# Shaping a nanobody against the primase DnaG

Our target is the DNA primase DnaG from Nanoarchaeum equitans: MAKFAPVQYKYIIKAEFEIDGIVDREDIIGAIFGQTEGLLGMELDLRELQKQGKLGRIEVEYKRVGNKTIGTITIPTSLKAVETSLIAAAIETVDRVGPAKARFRVKEIVDVRSSKREYIRNRAKELFVQLLSKTAPDIEELRRELEEAYYSKQLIEYGEEKLPAGPLVEKSDEIILVEGRADVVNLVKHGILNVLGMNGINIPKSVVELSKRKKVTLFIDGDRGGELVLRNLLAAGADIDYVAVAPPGREVEELTNKEILKALKSKIPLEQYIKNLRISINNDENKEKYKELLSKVFDTKKAIVFDEQFNIIDEKPLEEIDKLPSAYGIAIDKILDNETYAKIKGKYQLILALDSNVNAQERVITLKDIQ

Our starting binder is a nanobody: EVQLVESGGGVVQPGGSLRLSCAASGFSFSSNYLYWYRQAAGIERELIASISRGGETNYVDSVKGRFTISRDNSENTMYLQMNSLRAEDTGLYYCAAKSYTYGKNPQLYEYWGQGTLVTVSS

Predicted starting complex, target first:
Amino acid sequence: MAKFAPVQYKYIIKAEFEIDGIVDREDIIGAIFGQTEGLLGMELDLRELQKQGKLGRIEVEYKRVGNKTIGTITIPTSLKAVETSLIAAAIETVDRVGPAKARFRVKEIVDVRSSKREYIRNRAKELFVQLLSKTAPDIEELRRELEEAYYSKQLIEYGEEKLPAGPLVEKSDEIILVEGRADVVNLVKHGILNVLGMNGINIPKSVVELSKRKKVTLFIDGDRGGELVLRNLLAAGADIDYVAVAPPGREVEELTNKEILKALKSKIPLEQYIKNLRISINNDENKEKYKELLSKVFDTKKAIVFDEQFNIIDEKPLEEIDKLPSAYGIAIDKILDNETYAKIKGKYQLILALDSNVNAQERVITLKDIQ
Amino acid sequence: EVQLVESGGGVVQPGGSLRLSCAASGFSFSSNYLYWYRQAAGIERELIASISRGGETNYVDSVKGRFTISRDNSENTMYLQMNSLRAEDTGLYYCAAKSYTYGKNPQLYEYWGQGTLVTVSS
């Protein structure tokens, strides 16, 4: 089974170009590969490096100015500095894009790891302090208290309600809206500075007004509490553009930097999020079929898989749920939890369960949903 | 045999319209950037319109809004629709097709037609 692993880039080549003609984007990329072919030998061939994952996707941005195409390219690489520099120099030899004369100039080579080195340096200082305090059995709790105190000083107050916010909330065209102060502190700690918190269940008027002026991503916990927050925001008239969800069973306030970035990158438009919630419940003409299937599995300790016509294909005890074939849907005699979901993720379009404490990508219909 | 042949030229009154065609034989337009050039008497050939392989167009200011370049790769033909013609549009109109190959022997290929005359007279 092939898996996509995250590519950790070391450098980004940024180059500018001017092309004496109107050319297509794919010809810009094709010229880079075509005119550098063979210049640096087989081991630094750009096509091969890209196949190996050592050279990232070439990003091209340009505009037309008269009969010219002017722009920039961005090329991420996991190669070392010497090889990256050689590739950058080879790119400067590109003098044609399609039939048009071109000039490429490398503007800079960015060291991606500089921000990681700063993180490592700061974290190492924290760990050193922990080492010096090793006689305290609750060092982790003390560290958390010190971090909260430190990063709380970076917060500002927003609006008449004095809402906790990151320092860039007013300057940014986009904001990330979270439930409370602890979430704001955690996001600021991880460099997300355009964040705004709310003070509990009551939706502040300042949030509603801000949502009408700025693009808002609501970042919610990976449980049903997040759905309630969204519902209250919409009832108050807030204009939410996107929803980001913490991993199942996780709260925003406890997420790592990687989890925060992943969740924000995976945000979806509000309309799609609401559609996912509603289609599993209110607009489904097969509601009685769901009731029948859940009734058949209830108190049996089994799971049943079924086709698009709701005919049972196979059934097995819950312990063998991973041995059931892929199908249109599955009905299970349990609460859908993270362990069970990991075994069935991606195998079905529809999941019927007694209840759910996970935020599945598939449609989930529970006993509560079909009443 | 590689050939570009223009057609559709002629005499037209100011404000009138003409549609030029350029047909290729011996090679495919699909791999080429396509161009219309104009040459007035005593003046060097000037590029007036271009269309990329993906259909992106560009025009010189003097024809923008009046001329429309298009291509039909399945018919191996390019067109220039010329509207609101002016006396200064009088000249010999050439089509050109250009492509570039990379590799050990990089080469620019240019193919030119013989031109078709457009006369705009009052």
């Amino acid at each position: 089974m092939a898996k996509f692993a995250p590519v950790q880039y070391k450098y980004i080549i940024k180059a500018e170009f001017e092309i004496d003609g109107i050319v297509d984007r794919e010809d810009i990329i094709g010229a880079i590969f075509g005119q550098t072919e063979g210049l640096l030998g087989m081991e630094l061939d750009l096509r091969e490096l890209q196949k190996q994952g050592k050279l990232g996707r070439i990003e091209v941005e340009y505009k037309r100015v008269g009969n010219k195409t002017i722009g920039t390219i961005t090329i991420p690489t996991s190669l070392k500095a010497v090889e990256t520099s050689l590739i950058a120099a080879a790119i400067e030899t590109v003098d044609r894009v399609g039939p048009a004369k071109a000039r490429f100039r490398v503007k800079e080579i960015v060291d991606v790891r500089s921000s990681k080195r700063e993180y490592i340096r700061n974290r190492a200082k924290e760990l050193f302090v922990q080492l010096l305090s090793k006689t305290a059995p609750d060092i982790e709790e003390l560290r958390r208290e010190l971090e909260e105190a430190y990063y709380s000083k970076q917060l500002i107050e927003y609006g008449e309600e004095k809402l906790p916010a990151g320092p860039l909330v007013e300057k940014s065209d986009e904001i990330i809206l979270v439930e409370g102060r602890a979430d704001v502190v955690n996001l600021v700690k991880h460099g997300i500075l355009n964040v705004l918190g709310m003070n509990g269940i009551n939706i502040p008027k300042s949030v509603v007004e801000l949502s009408k002026r700025k693009k808002v991503t609501l970042f919610i916990d990976g449980d049903r509490g997040g759905e309630l927050v969204l519902r209250n925001l919409l009832a108050a008239g807030a204009d939410i553009d996107y929803v980001a969800v913490a991993p199942p069973g996780r709260e925003v306030e406890e997420l790592t930097n990687k989890e925060i970035l992943k969740a924000l990158k995976s945000k979806i438009p509000l309309e799609q999020y609401i559609k996912n919630l509603r289609i599993s419940i209110n607009n489904d003409e097969n509601k009685e079929k769901y009731k029948e299937l859940l009734s058949k599995v209830f108190d049996t300790k089994k799971a049943i898989v079924f086709d698009e016509q709701f005919n049972i294909i196979d059934e097995k005890p819950l312990e063998e749920i991973d041995k059931l074939p892929s199908a249109y849907g599955i009905a299970i005699d349990k609460i859908l939890d993270n362990e069970t979901y990991a075994k069935i993720k991606g195998k079905y379009q529809l999941i019927l369960a007694l209840d759910s404490n996970v935020n599945a990508q598939e449609r989930v219909i529970t006993l509560k949903d079909i009443q | 045999e590689v050939q570009l042949v223009e057609s559709g030229g002629g005499v037209v009154q100011p404000g009138g319209s003409l549609r030029l065609s350029c047909a290729a034989s011996g090679f495919s337009f699909s791999s080429n950037y396509l161009y219309w050039y104009r040459q007035a008497a005593g003046i060097e050939r000037e590029l007036i319109a271009s269309i990329s392989r993906g259909g992106e167009t560009n025009y010189v200011d003097s024809v923008k809004g009046r001329f429309t370049i298009s291509r039909d790769n399945s018919e191996n033909t390019m067109y220039l629709q010329m509207n609101s013609l002016r006396a200064e549009d009088t000249g010999l109109y050439y089509c050109a097709a250009k492509s570039y190959t990379y590799g050990k022997n990089p080469q620019l290929y240019e193919y030119w037609g013989q031109g078709t005359l457009v006369t705009v007279s009052s």

The site combines target helix residues, including Asp27, Ala31, Gly34 and Gln35, with strand residue Arg64 and loops carrying Ile22 to Asp24, Gly66, Asn67 and Arg96 to Pro99. Numbering runs sequentially along each chain, without an antibody scheme. Every structure and outcome here is a computed prediction, untested by experiment.

## Design 1: Asn32Tyr + Tyr100Trp

We begin with binder Asn32 in CDR1, which has no steady target contact, and Tyr100 in CDR3, which hydrogen-bonds to target Gln35 and rests against Arg96 and Gly98. With Asn32Tyr + Tyr100Trp, the prediction is probably weaker binding, so the starting design remains our baseline.

Tyr32 finds no partner. Trp100 lies against target Asp27, Gly98 and Pro99 without the Gln35 bond, and binder Tyr102 also loses Gln35. The larger ring may fit poorly here.

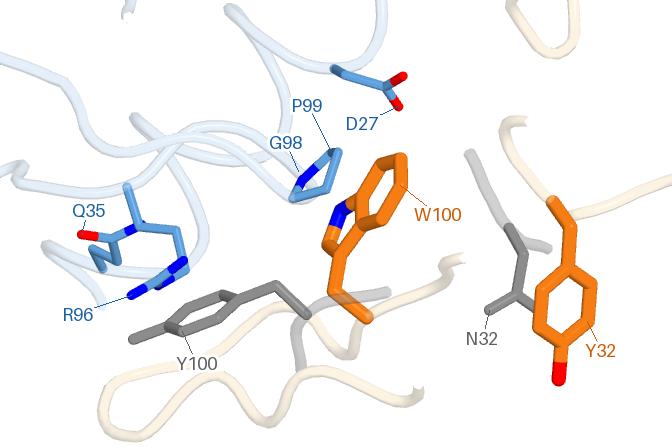
Tyr100Trp and Asn32Tyr, old side chains gray and new ones orange, with target Asp27, Gln35, Arg96, Gly98 and Pro99 in blue. The close-ups each come from a single predicted structure, whose polar contacts are dashed; the discussion ignores those that don't recur across predictions.

## Design 2: Asn32Tyr + Ser50Ala

Binder Ser50, in CDR2, only grazes target Ile22 and Asn67. Asn32Tyr + Ser50Ala is predicted to be a wash, and we keep neither.

Ala50 now meets target Ile22, and binder Asn58 reaches target Arg64, but these additions seem too small to matter.

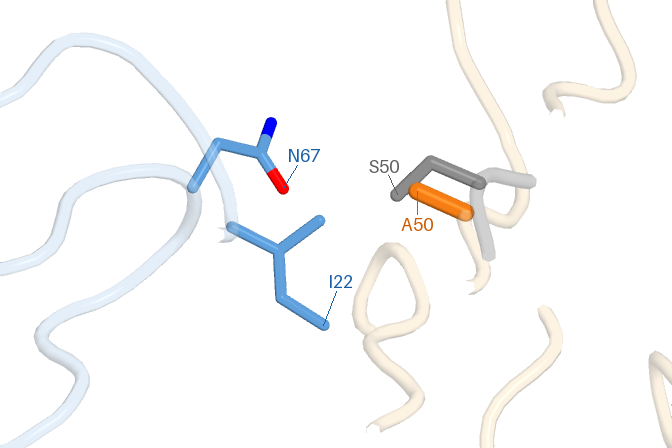
Ser50Ala with target Ile22 and Asn67.

## Design 3: Ser31Asn + Asn32Tyr

Neither of these CDR1 residues steadily touches the target. In the presence of Ser31Asn + Asn32Tyr, modelled binding appears unaffected, and the baseline stands.

The replacements also stay out of the interface, which probably explains why.

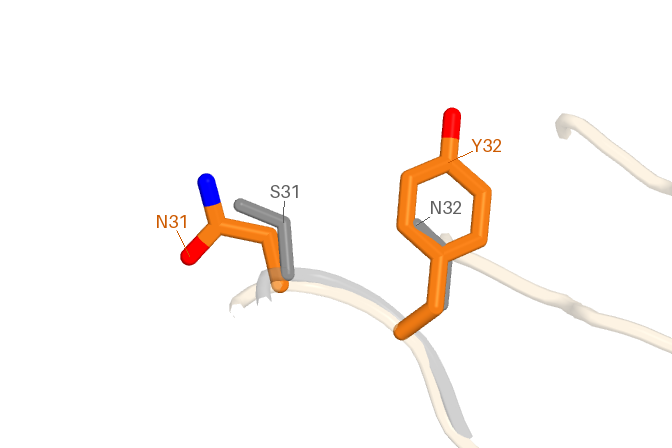
Ser31Asn and Asn32Tyr, with no target residue close enough to draw.

## Design 4: Asn32Tyr + Thr101Arg

Binder Thr101 sits between two interface tyrosines in CDR3, yet has no lasting contact itself. Our computational screen predicts that Asn32Tyr + Thr101Arg leaves binding unchanged, so we set both aside.

Neither new residue engages the target. Although the site has acidic residues, a positive charge presumably helps little unless it reaches one.

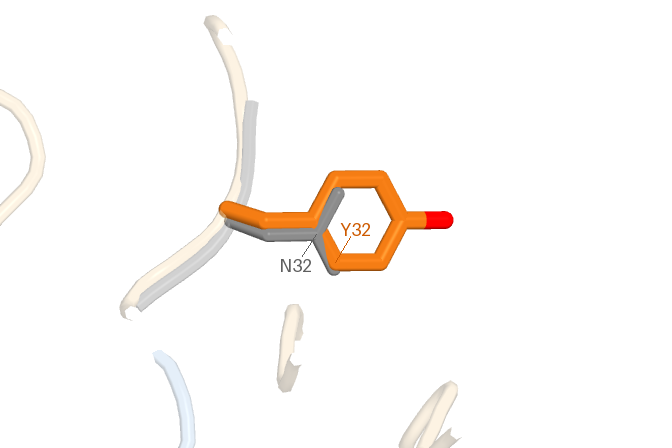
Asn32Tyr, with no target residue within drawing range.

## Design 5: Asn32Tyr + Glu56Tyr

Binder Glu56, in CDR2, forms a salt bridge with target Arg64. After Asn32Tyr + Glu56Tyr, the nanobody is expected to bind as before, and the baseline holds.

Tyr56 lies against target Ile22 and Arg64, so ring packing may compensate for the lost charge pair.

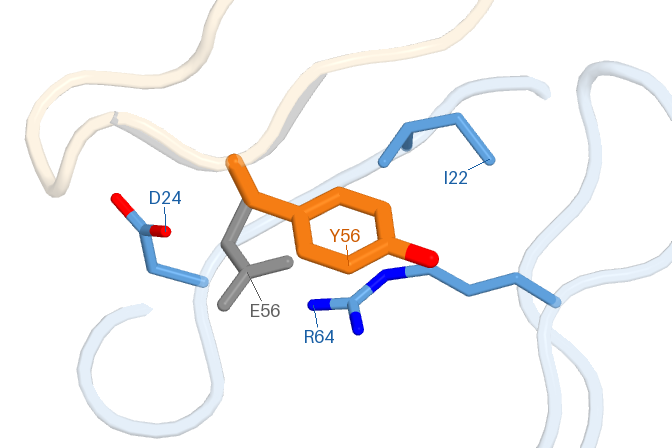
Glu56Tyr with target Ile22, Asp24 and Arg64, the old binder overlaid on the new pose.

## Design 6: Asn32Tyr + Ser50Met

We return to binder Ser50 and its glancing contact with target Ile22 and Asn67. Evaluated with Asn32Tyr + Ser50Met, the nanobody is predicted to bind slightly more strongly. Both substitutions enter the baseline.

Met50 settles against target Ile22, while Tyr32 still has no partner. That hydrophobic pairing is the likely source, perhaps because methionine reaches farther than alanine.

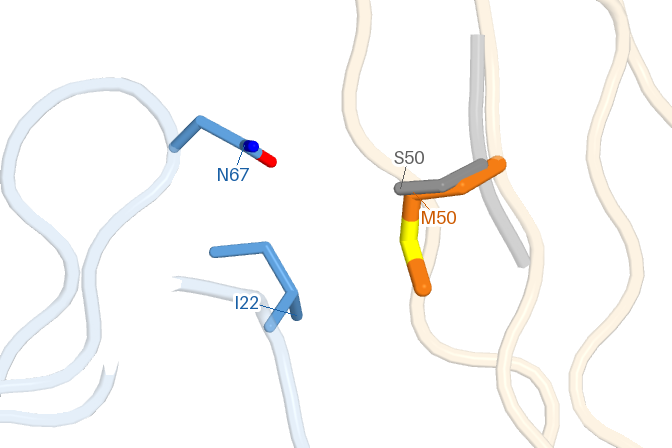
Ser50Met with target Ile22 and Asn67.

## Design 7: Met50Ser + Thr57Glu

Binder Met50 touches target Ile22, whereas Thr57, also in CDR2, has no steady contact. With Met50Ser + Thr57Glu, the prediction is a likely wash, so we retain Met50 and Thr57.

Neither replacement engages the target. Binder Glu56 picks up target Ile22 but also approaches the like-charged Asp24. These effects may offset each other, and any benefit from methionine looks small.

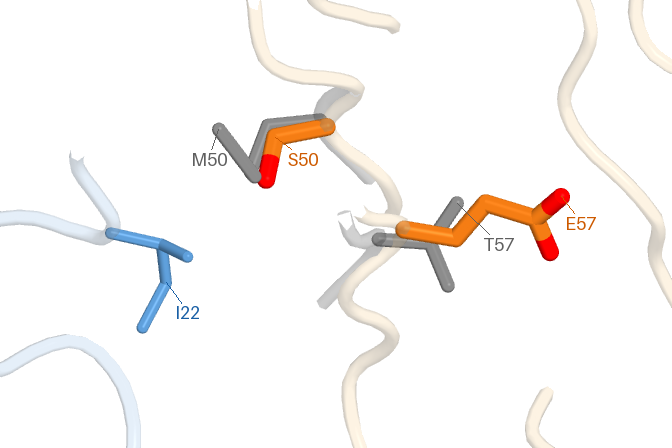
Met50Ser and Thr57Glu with target Ile22.

## Design 8: Tyr102Ser

Binder Tyr102, in CDR3, covers target Ala31, Gly34 and Gln35 and hydrogen-bonds to the Gly98 backbone. In the presence of Tyr102Ser, modelled binding is probably diminished, and the tyrosine stays.

Ser102 keeps only target Gly34. Binder Arg53, Thr57 and Gly103 gain polar contacts with target Glu26, Arg64 and Gly34, respectively, apparently without making up the loss. Small helix residues leave a shallow surface that a broad ring probably covers better.

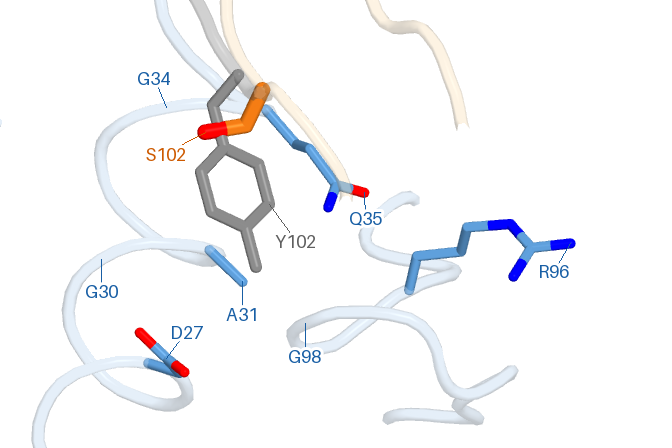
Tyr102Ser with target residues including Ala31, Gly34, Gln35 and Gly98.

## Design 9: Ser28Thr + Gly54Ser + Asn58Tyr

Binder Ser28, in CDR1, has no steady contact. In CDR2, the Gly54 backbone hydrogen-bonds to target Asp24, while binder Asn58 touches target Ile22 and hydrogen-bonds to Asn67 and the Gly66 backbone. Our screen predicts that Ser28Thr + Gly54Ser + Asn58Tyr strengthens binding, and all three carry forward.

Ser54 keeps the backbone bond and adds a side-chain bond to target Asp24. Binder Tyr58 trades hydrogen bonds for packing across target Ile22, Gly66 and Asn67, while binder Thr28 stays uninvolved. Either CDR2 change could plausibly help, but we cannot separate their contributions.

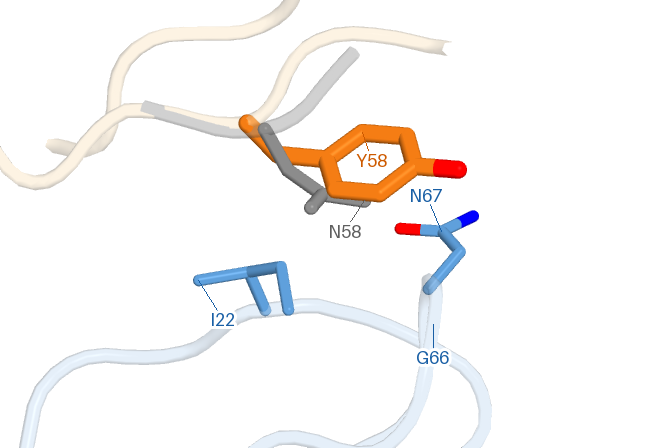
Asn58Tyr with target Ile22, Gly66 and Asn67.

## Design 10: Met50Asp + Tyr100Ser

Binder Met50 leans on target Ile22, and binder Tyr100 on target Arg96 and Gly98. After Met50Asp + Tyr100Ser, the nanobody is expected to bind more loosely, so we discard both.

Asp50 only brushes target Ile22 and Asn67. Binder Ser100 touches and hydrogen-bonds to target Gly98. Although some contacts form elsewhere, binder Tyr102 loses its packing against target Ala31, Gly34 and Gln35. The cost may come from a charge beside a hydrophobic residue, a disturbed CDR3, or both.

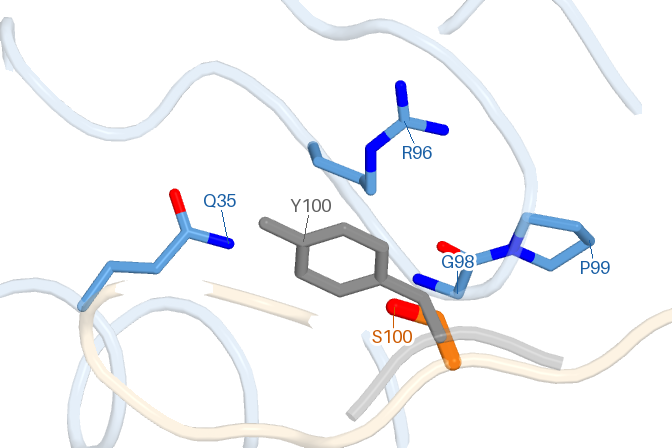
Tyr100Ser with target Gln35, Arg96, Gly98 and Pro99.

## Design 11: Leu34Met + Met50Ser + Ser52Thr

Binder Leu34, in CDR1, has no steady contact. In CDR2, Met50 meets target Ile22, and binder Ser52 hydrogen-bonds to target Asp24. Evaluated with Leu34Met + Met50Ser + Ser52Thr, this design is predicted to bind slightly more strongly and becomes the baseline.

Met34 and Ser50 make no lasting contact, but Thr52 keeps the hydrogen bond and nestles against target Ile22, Val23 and Asp24. Its extra methyl group is a plausible, though unproven, explanation.

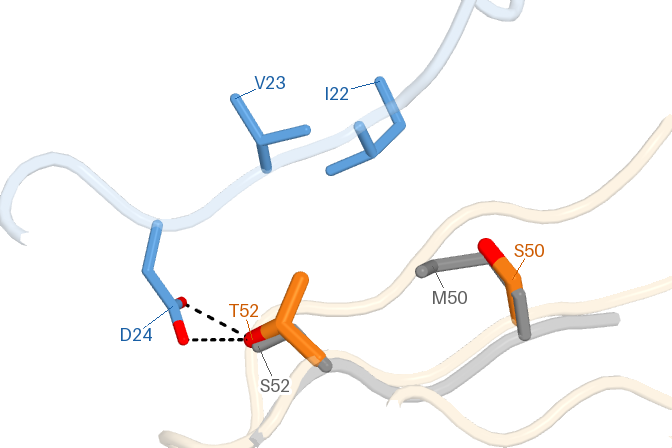
Ser52Thr and Met50Ser with target Ile22, Val23 and Asp24.

## Design 12: Met34Leu + Ser50Met

Now we revert binder Met34 and Ser50, neither of which holds on to the target. Met34Leu + Ser50Met is predicted to be a slight setback, so the baseline stands.

Met50 regains target Ile22, so contacts alone do not explain the result. That packing may be redundant alongside binder Thr52, or position 34 may matter indirectly.

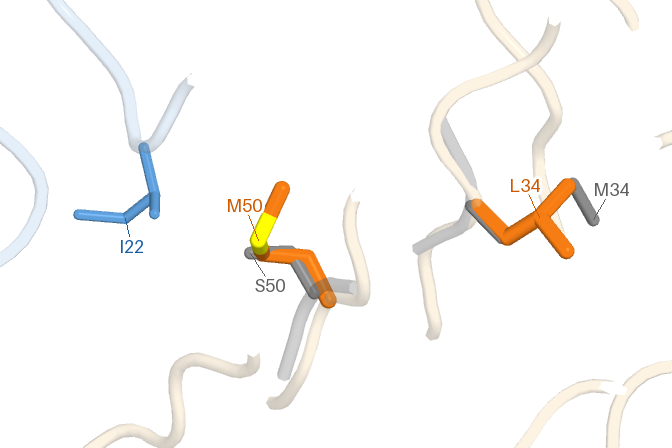
Ser50Met and Met34Leu with target Ile22.

## Design 13: Pro106Thr + Gln107Thr

Binder Pro106 and Gln107 lie in CDR3 without steady target contacts. In the presence of Pro106Thr + Gln107Thr, modelled binding appears diminished, and we keep neither.

Thr106 skims target Arg96, binder Thr107 has no partner, and binder Tyr100 and Tyr102 actually gain contacts. None of that explains the decline, though losing proline's rigidity might loosen the loop.

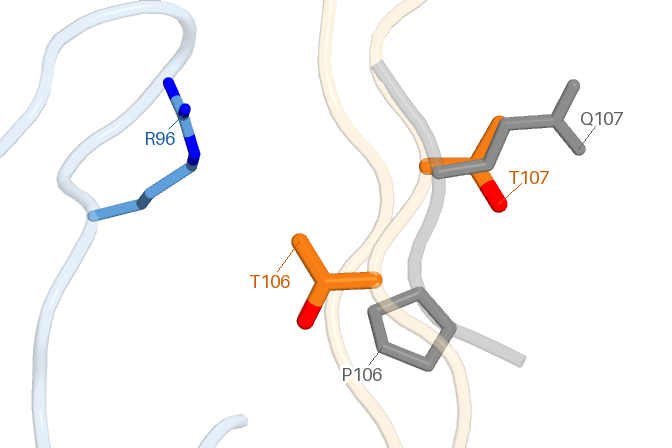
Pro106Thr and Gln107Thr with target Arg96.

## Design 14: Gly55Asp

Binder Gly55, in CDR2, has no regular target partner. Our screen predicts that Gly55Asp leaves binding unchanged, so glycine stays.

Asp55 has no partner either, although binder Glu56 gains packing against target Arg64. The charge is probably tolerated because it lies outside the interface.

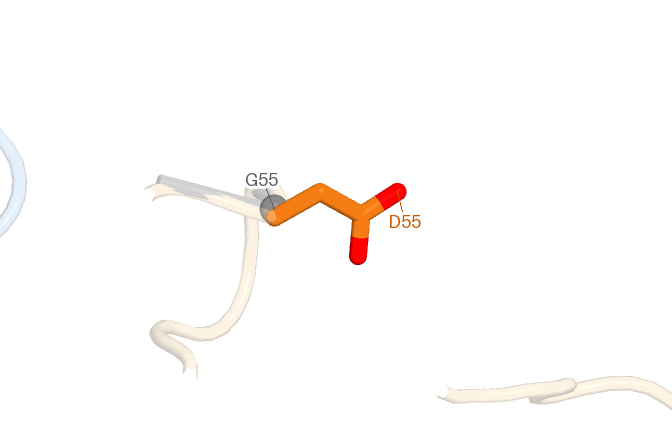
Gly55Asp, with no target residue near enough to show.

## Design 15: Thr28Ser + Met34Leu + Ala97Arg

Binder Thr28 and Met34 in CDR1, and Ala97 at the base of CDR3, all lack steady target contacts. After Thr28Ser + Met34Leu + Ala97Arg, the nanobody is expected to bind far more loosely, and we keep the baseline.

No reliable bound arrangement emerges, so we cannot read contacts. Ser28 and Leu34 are tolerated in earlier designs, which casts suspicion on Arg97. Its bulk and charge may disrupt the footing of CDR3.

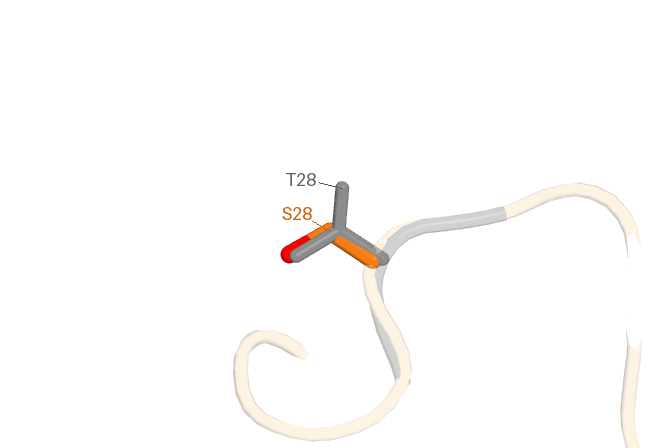
Thr28Ser, the old binder overlaid on the new pose, with no target residue close enough to draw.

## What this target wants

Our best is design 11, with a confidently modelled interface and far better predicted binding than the start. It carries Ser28Thr + Asn32Tyr + Leu34Met + Ser52Thr + Gly54Ser + Asn58Tyr.

Here is its sequence: EVQLVESGGGVVQPGGSLRLSCAASGFTFSSYYMYWYRQAAGIERELIASITRSGETYYVDSVKGRFTISRDNSENTMYLQMNSLRAEDTGLYYCAAKSYTYGKNPQLYEYWGQGTLVTVSS

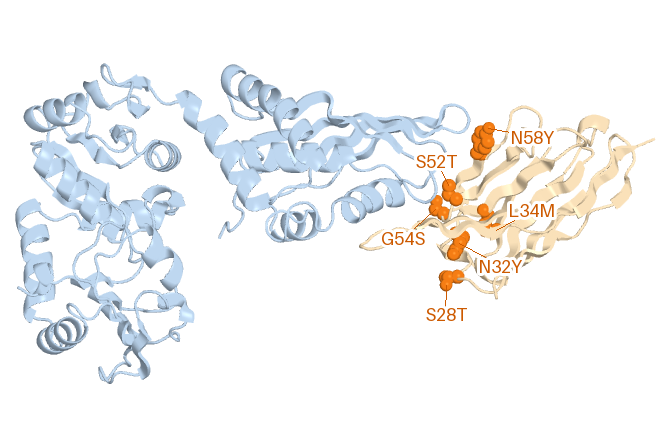
The final complex, target pale blue and binder pale orange, with side chains that differ from the start as orange spheres.

The predictions favor surrounding target Asp24 with hydrogen-bond donors: small hydroxyl side chains at binder positions 52 and 54, supported by the CDR2 backbone. Binder Tyr33 and Arg53, never varied here, hold target Asp27 through a hydrogen bond and a salt bridge.

They also favor broad rings, with binder Tyr58 over target Ile22, Gly66 and Asn67, binder Tyr100 against target Arg96 and Gly98, and binder Tyr102 along the helix. Binder Lys98 and Leu108 cover target Pro99, and binder position 56 accepts glutamate or tyrosine opposite target Arg64.

They caution against shrinking either interface tyrosine in CDR3 and, on evidence from combined substitutions, against binder Trp100, Asp50, Arg97 or replacing Pro106 and Gln107. Even residues that miss the target may help position those that meet it.